Mutations in a minibinder against a Nostocales PIN domain-containing protein

The target is a PIN domain-containing protein from Nostocales.

Target sequence: MFRILVDADLILDALINRHKLTEDVRELLDGVHPSIKLYLTDIGWQKIAAYTSRLQNSQIAEIVIDWLREKIHICIVDQQILQLARALPLRDFESAVEFVCVGDQVLDAIITHKPEDFVEAPNQLWVWSVSDLWLRANLERQLQKCL

Starting binder sequence: NRIREEARQLLERMERIDEEQRKLYKEQIKLYIMLREADEDDDDDDDDDDDDDREEYRREIRYLQREQREIKKDYEELFKRLERAMEELEKLQQ

Predicted complex (target, then binder):
Amino acid sequence: MFRILVDADLILDALINRHKLTEDVRELLDGVHPSIKLYLTDIGWQKIAAYTSRLQNSQIAEIVIDWLREKIHICIVDQQILQLARALPLRDFESAVEFVCVGDQVLDAIITHKPEDFVEAPNQLWVWSVSDLWLRANLERQLQKCL
Amino acid sequence: NRIREEARQLLERMERIDEEQRKLYKEQIKLYIMLREADEDDDDDDDDDDDDDREEYRREIRYLQREQREIKKDYEELFKRLERAMEELEKLQQ
Repeated sequence: MFRILVDADLILDALINRHKLTEDVRELLDGVHPSIKLYLTDIGWQKIAAYTSRLQNSQIAEIVIDWLREKIHICIVDQQILQLARALPLRDFESAVEFVCVGDQVLDAIITHKPEDFVEAPNQLWVWSVSDLWLRANLERQLQKCL
Repeated sequence: NRIREEARQLLERMERIDEEQRKLYKEQIKLYIMLREADEDDDDDDDDDDDDDREEYRREIRYLQREQREIKKDYEELFKRLERAMEELEKLQQ
């Protein structure tokens, strides 16, 4: 079971961009993998919901709305989380908040397309790409078939 | 079968490294908080102790960062071996 925080920017950029990123995100959100639980901060949830509500006639926006309502687990960002994030040396505050939530909720990783936002983080092993996640989930499935 | 056993062993080693990184993360978080608190308590009247504490915290953070870089190198090597093992498993399923 992989407990994965989704970088809100990954979703937001997929909503704007119709390239490979949008397709990777669609697969992630549509294909509920039995070994994967996706998490989002409450702040990230609100930001994505607000942006998505302004879109019209978008297939990816409909997928994101359904995901936000039905498939996502929420990490609550309280003042303690915000204060920890302010103490960290990350340049992007929203990325610092997400990173602290990975530690606070004892999640396995954050999934992002912008690893450069996390280079100053005090644990870079938690920073995964979508490809990294798929490789690990598929490997776990293959290893379970032997059992 | 041998490939699956190798993959399990690589995952176990990577999990042990992840556990160590979580301990180092917790130590760093404490140091960053202490550093921030020392900055907030910076009054002009009596602060030789605060300056020494800040330098000690920074030194400890640099030490932990060096350890994490070495652990990261080991982890990345294991992950590359895991990628190769996954490629071999996919070929066997074709």

All structures here are computed models, and the binding outcomes drawn from them are predictions, not measurements.

Trial 1, R4A+K72V, leaves predicted binding essentially unchanged. Binder residue 4 gives up its contact with target Leu143, while Val72 keeps target Leu125 but loses Gln124. The long, charged side chains appear dispensable, but with no gain the starting sequence remains the working design.

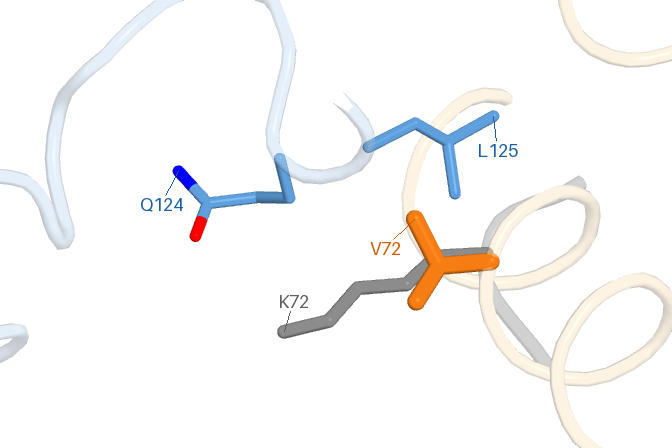
K72V beside target Gln124 and Leu125, with the old side chain gray, the new one orange and target residues blue. Dashes in these pictures mark polar contacts in a single prediction; the description keeps to bonds found in a majority of the models.

Trial 2, Q21L+R36K+Y75V, is predicted to bind far more weakly. Originally, binder Gln21 lies against target Leu125, Arg36 hydrogen-bonds to the backbone of target Arg86, and Tyr75 hydrogen-bonds to target Arg136. Valine cannot make that last bond, but the mutant yields no reliable model, so the cause is uncertain.

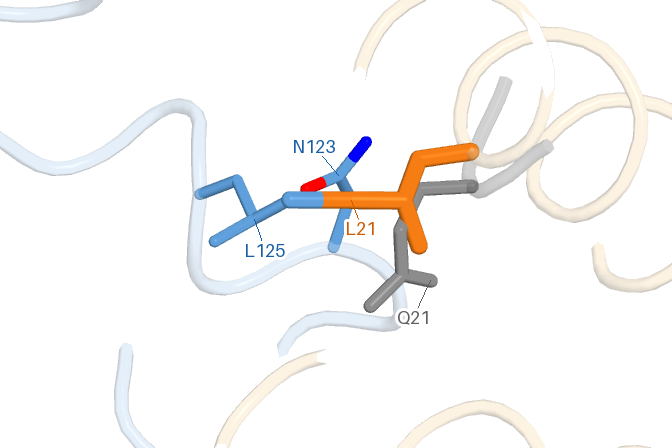
Q21L near target Asn123 and Leu125.

Trial 3, Q28M+F79K, outperforms in silico and becomes the working design. In the binder's second helix, Phe79 rested against target Asp132, Leu135 and Arg136; Lys79 instead forms a salt bridge with Asp132. In the first helix, Met28 retains the contact with target Pro122. An acid plausibly prefers lysine to a phenyl ring, and proline may favor the less polar methionine, but neither mutation is isolated.

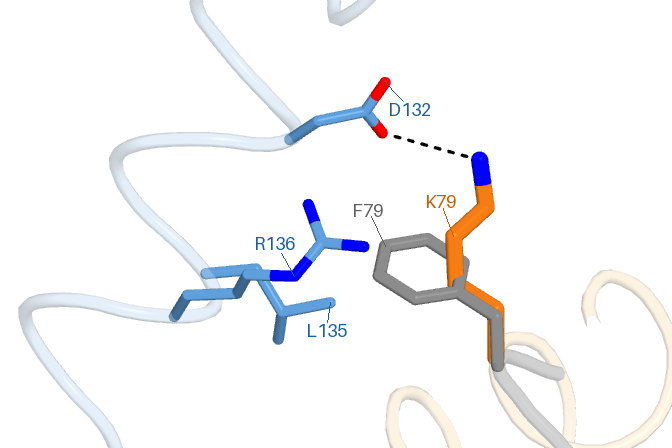
F79K with target Asp132, Leu135 and Arg136.

In trial 4, Q21N+E83K, the predicted effect is neutral, and the pair is not kept. Binder Asn21 gains a hydrogen bond to target Asn123, and Lys83 removes the negative charge that Glu83 placed near target Asp132. Both look favorable, so the contacts do not explain the absence of a gain.

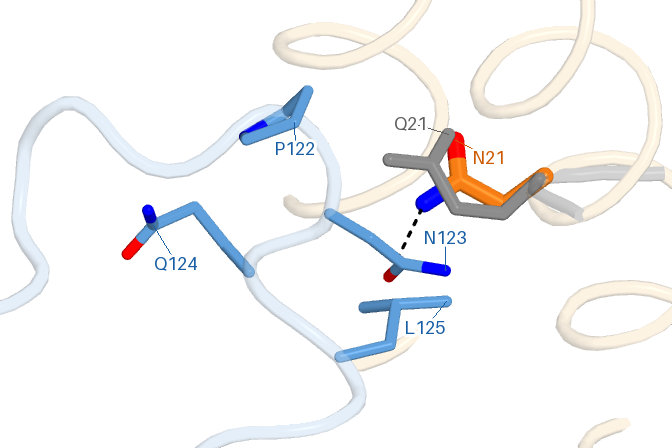
Q21N beside target Pro122, Asn123, Gln124 and Leu125.

Trial 5, R36Y+L89T, underperforms in silico. Binder Tyr36 still covers target Arg86 and Ala87, shedding both arginine's charge repulsion and its backbone hydrogen bond. Binder residue 89 only skims the target in either form, although threonine suits a helix less well than leucine. Either mutation could be responsible.

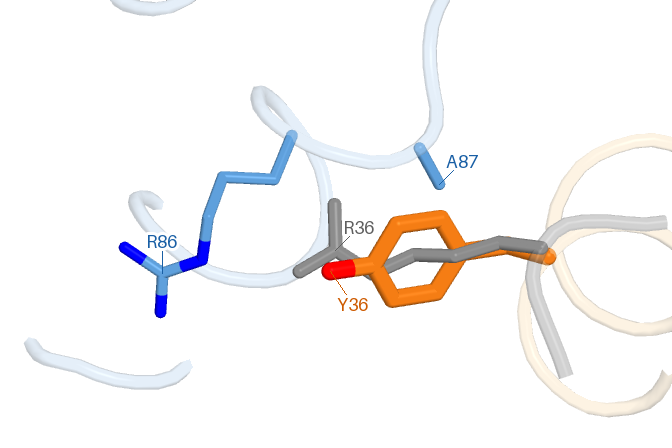
R36Y with target Arg86 and Ala87.

The predicted effect of trial 6, Y25F+R36K+Q93K, is strongly negative. Without its hydroxyl, binder residue 25 keeps target Phe99, Pro122 and Trp126 but loses Asn123. Lys36 retains target Ala87 but no longer engages Arg86, and residue 93 stays marginal. The losses at 25 and 36 may add up.

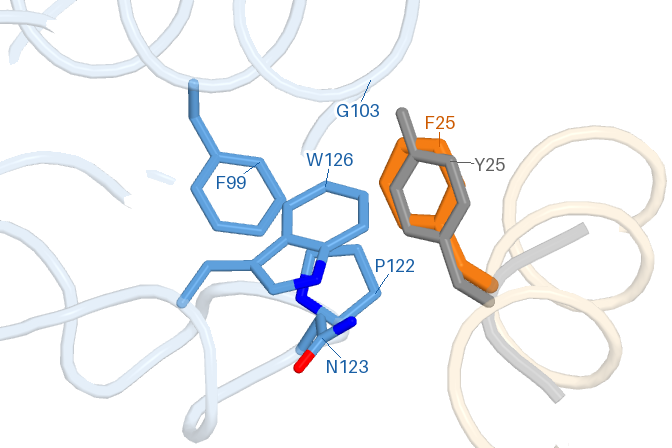
Y25F among target Phe99, Gly103, Pro122, Asn123 and Trp126.

Trial 7, R8Y+Y32M, is predicted to bind more weakly. Binder Tyr8 only grazes target Leu143, which Arg8 contacted fully, and neighboring Arg4 loses that leucine too. Binder Met32 keeps target Pro89 but trades Leu88 for Ala87. Looser packing near the binder's N-terminus is one possible cause.

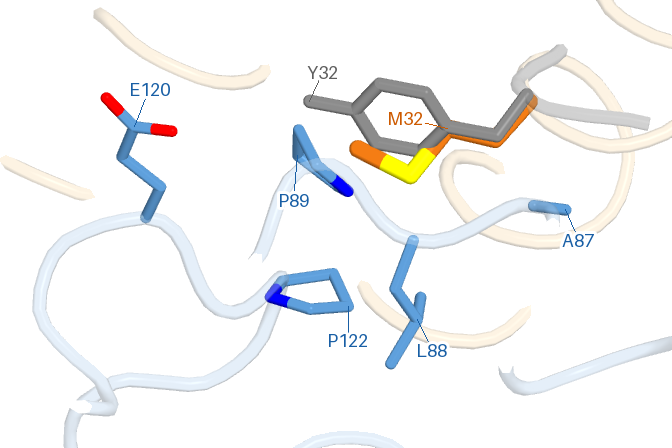
Y32M near target Ala87, Leu88 and Pro89.

Trial 8, Y25L+Y32M+Q68H, underperforms in silico. Binder Leu25 and Met32 reach the same target residues as the tyrosines did, while residue 68 moves its backbone hydrogen bond from target Pro122 to Gln124. Flat rings may fit these surfaces better, but the contacts offer no clear explanation.

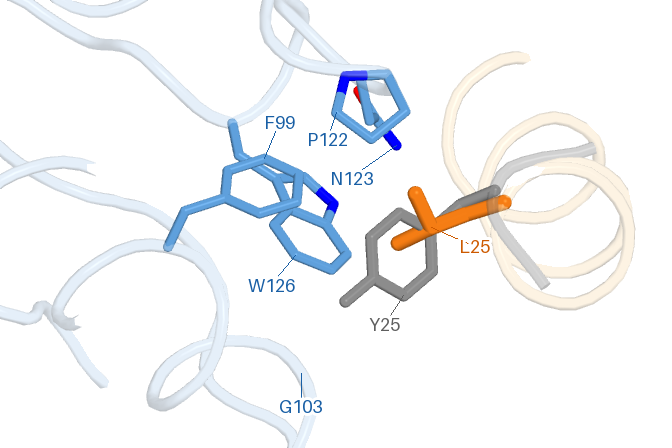
Y25L among target Phe99, Pro122, Asn123 and Trp126.

Trial 9, M14Q+I17L+Y32R, performs about equally in silico and is set aside. Binder residues 14 and 17 remain at the fringe of the interface. Binder Arg32 loses target Leu88 but keeps Pro89, suggesting that arginine's long aliphatic stem can partly stand in for a ring.

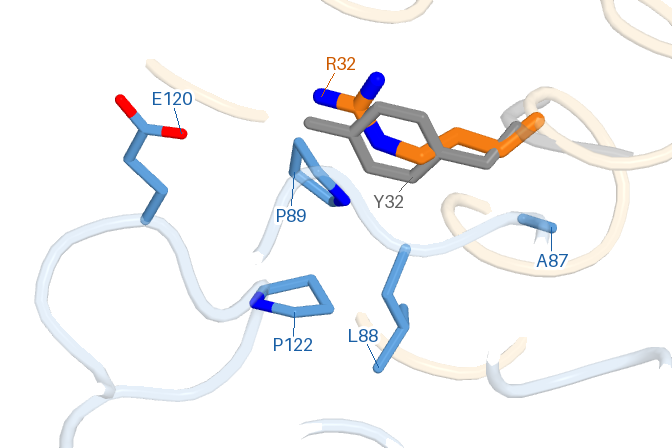
Y32R near target Ala87, Leu88 and Pro89.

Trial 10, R36I+Y75L+E83V, is predicted to bind much more weakly. Binder Ile36 loses target Arg86, Leu75 keeps target Leu125 but cannot hydrogen-bond to Arg136, and Val83 draws back from target Leu135. Removing the like charge near target Asp132 does not compensate. As in trial 2, the lost tyrosine hydroxyl is a candidate cause.

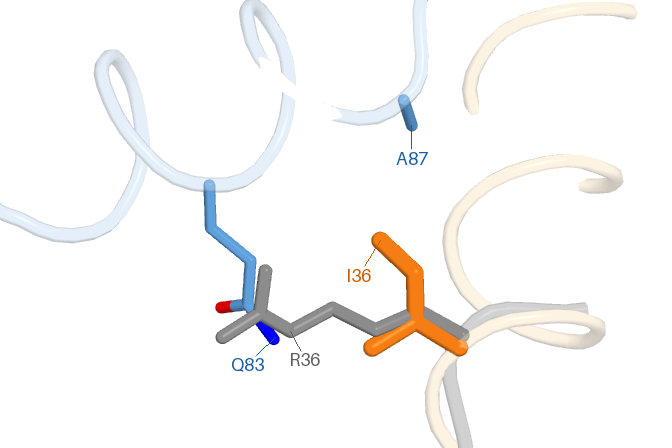
R36I near target Gln83 and Ala87, with the old binder superimposed on the new pose.

For trial 11, Y25W+Q93N, the predicted effect is negative. Binder Trp25 keeps the tyrosine's partners and adds target Gly103, while Asn93 gains a hydrogen bond to target Gln142. These added contacts do not account for the decline, though the larger indole may fit awkwardly.

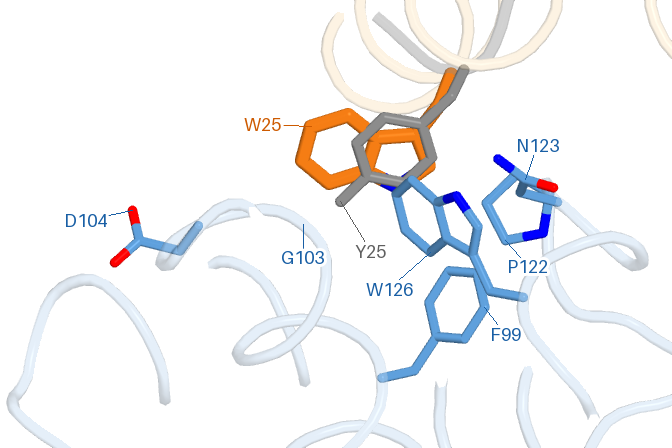
Y25W among target Phe99, Gly103, Pro122, Asn123 and Trp126.

Trial 12, A7V+Y32D, underperforms by a wide margin in silico. Binder Val7 adds target Leu143 to its contact with Leu139, but Asp32 loses target Leu88 and Pro89, and binder Ile29 and Ile33 both leave target Leu84. A short, charged side chain probably suits this nonpolar patch poorly.

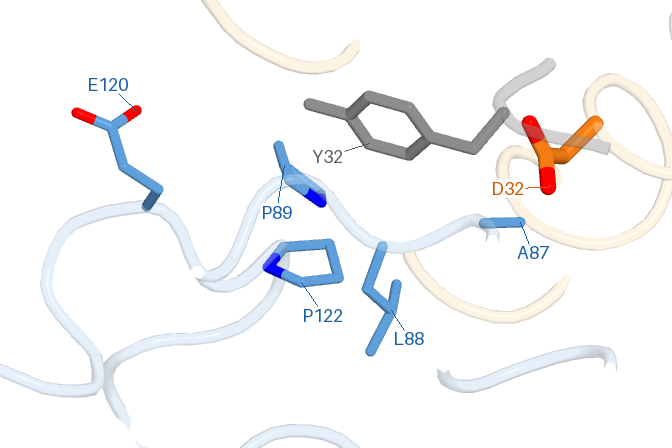
Y32D near target Ala87, Leu88 and Pro89.

Trial 13, I17W+Q21H+M28F, has a strongly negative predicted effect. Binder Trp17 remains peripheral, His21 gains a hydrogen bond to target Asn123, and Phe28 still meets target Pro122. However, binder Tyr25 loses Asn123 and Lys72 loses target Leu125, so the added rings may disturb the fit around this loop.

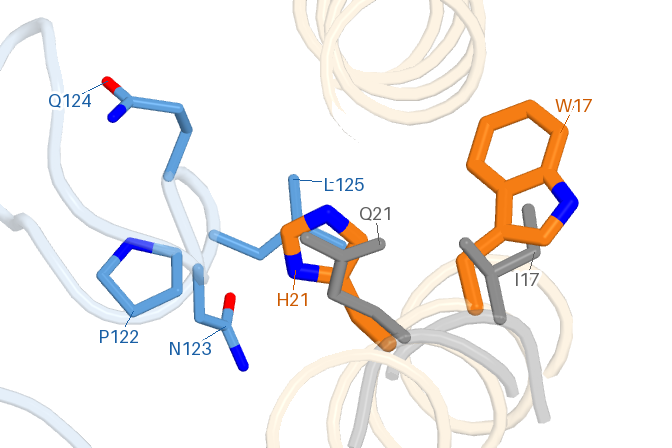
Q21H and I17W beside target Pro122, Asn123, Gln124 and Leu125.

Trial 14, Y32A+R36K, is predicted to bind more weakly. Binder Ala32 no longer reaches target Leu88 and Pro89, and Lys36 again loses target Arg86. Both now contact only target Ala87, which likely leaves this end of the interface poorly covered.

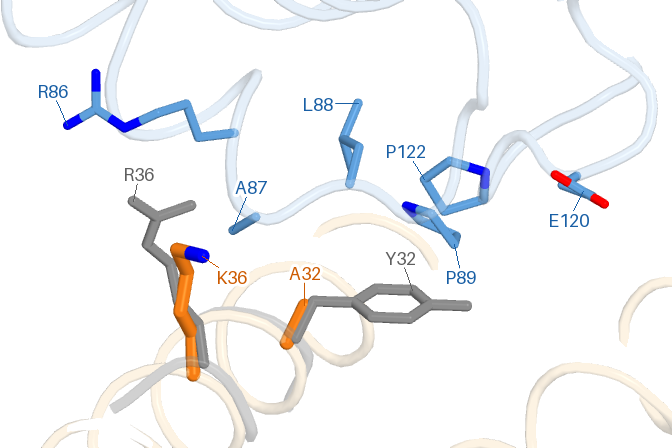
R36K and Y32A near target Arg86, Ala87, Leu88 and Pro89.

Trial 15, Y25N+M28V+R36E, underperforms in silico. Binder Asn25 loses target Trp126, while Val28 keeps target Pro122. Glu36, despite its complementary charge, forms no salt bridge with target Arg86 and contacts only Ala87. Reduced packing at 25 and 36 is a plausible cause.

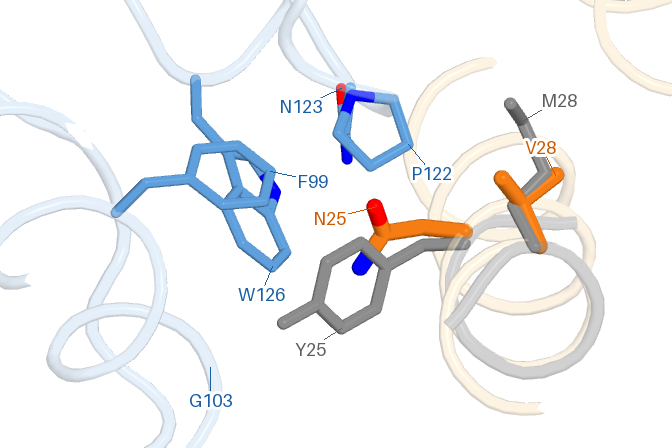
Y25N and M28V near target Phe99, Pro122, Asn123 and Trp126.

Trial 16, R22I+R36F+K79H, is predicted to bind more tightly and becomes the working design. Binder Phe36 lies against target Arg86 and Ala87 without arginine's repulsion or hydrogen bond. Ile22 gives up a hydrogen bond to the backbone of target Leu107 and most contact with Trp126, and His79 loses the salt bridge to target Asp132, while binder Gln21 gains a hydrogen bond to the backbone of target Pro122. Relieved repulsion may help, but Tyr36 offered that too in trial 5, so no single mutation can be credited.

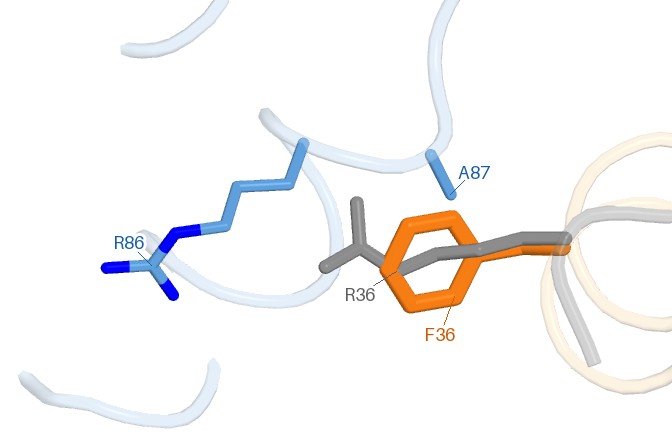
R36F with target Arg86 and Ala87.

Trial 17, R8F+Q93N, is predicted to bind far more weakly. Binder Phe8 still meets target Leu143 but cannot form the hydrogen bond that Arg8 makes to its backbone in the working design, and binder Arg4 loses that leucine. Asn93 preserves the hydrogen bond to target Gln142. This points toward position 8, although Q93N also accompanied the decline in trial 11.

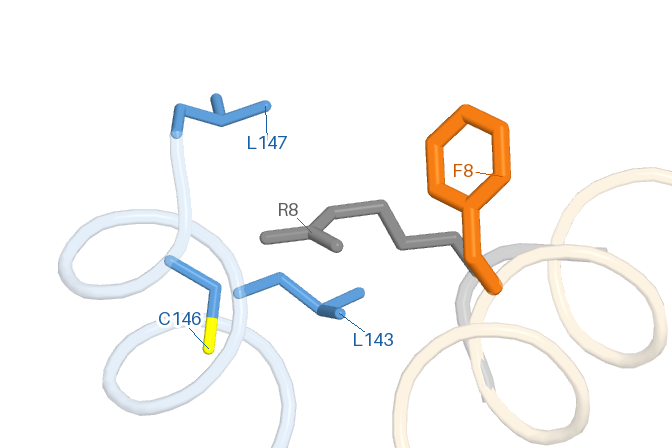
R8F beside target Leu143, Cys146 and Leu147.

The best design overall comes from trial 16. It carries R22I+Q28M+R36F+F79H relative to the start, outperforms that sequence in silico, and has a confidently modeled interface.

Final binder sequence: NRIREEARQLLERMERIDEEQIKLYKEMIKLYIMLFEADEDDDDDDDDDDDDDREEYRREIRYLQREQREIKKDYEELHKRLERAMEELEKLQQ

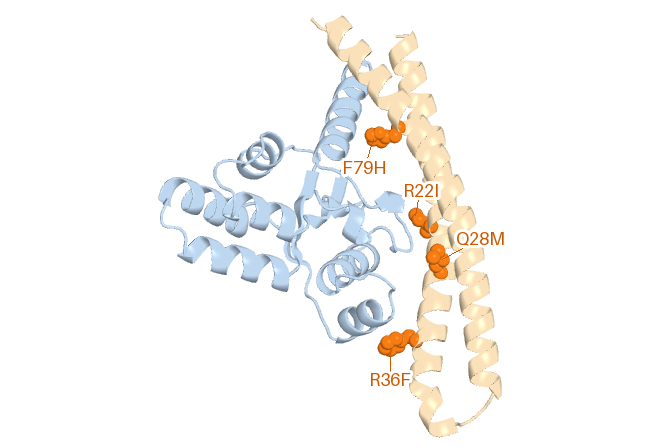
The whole final complex, with the target pale blue, the binder pale orange and side chains that differ from the start as orange spheres.

The predictions favor a binder that covers the target's nonpolar patches and supplies hydrogen bonds beside them, though mutations were always combined and individual preferences are inferred. At the center, they favor binder Tyr25 against target Phe99, Pro122, Asn123 and Trp126, with Met28 over Pro122 and binder Gln21 and Gln68 bonding to that proline's backbone. Binder Tyr75 spans target Leu125 and Arg136. At one end, binder position 32 suits a large side chain reaching target Pro89, and Phe36 covers target Arg86 and Ala87. At the other, binder Arg8 engages target Leu143, while binder Leu11, Leu82 and Met86 gather around target Leu139. Near target Asp132, both improved designs have a polar residue, lysine or histidine, at binder position 79.

The predictions discourage replacing binder Tyr25 or Tyr75, placing an aromatic ring at 8, shortening 32 to alanine or aspartate, using side chains at 36 that lose target Arg86, and adding rings together at 17, 21 and 28. An extra hydrogen bond or the removal of a like charge does not guarantee tighter predicted binding.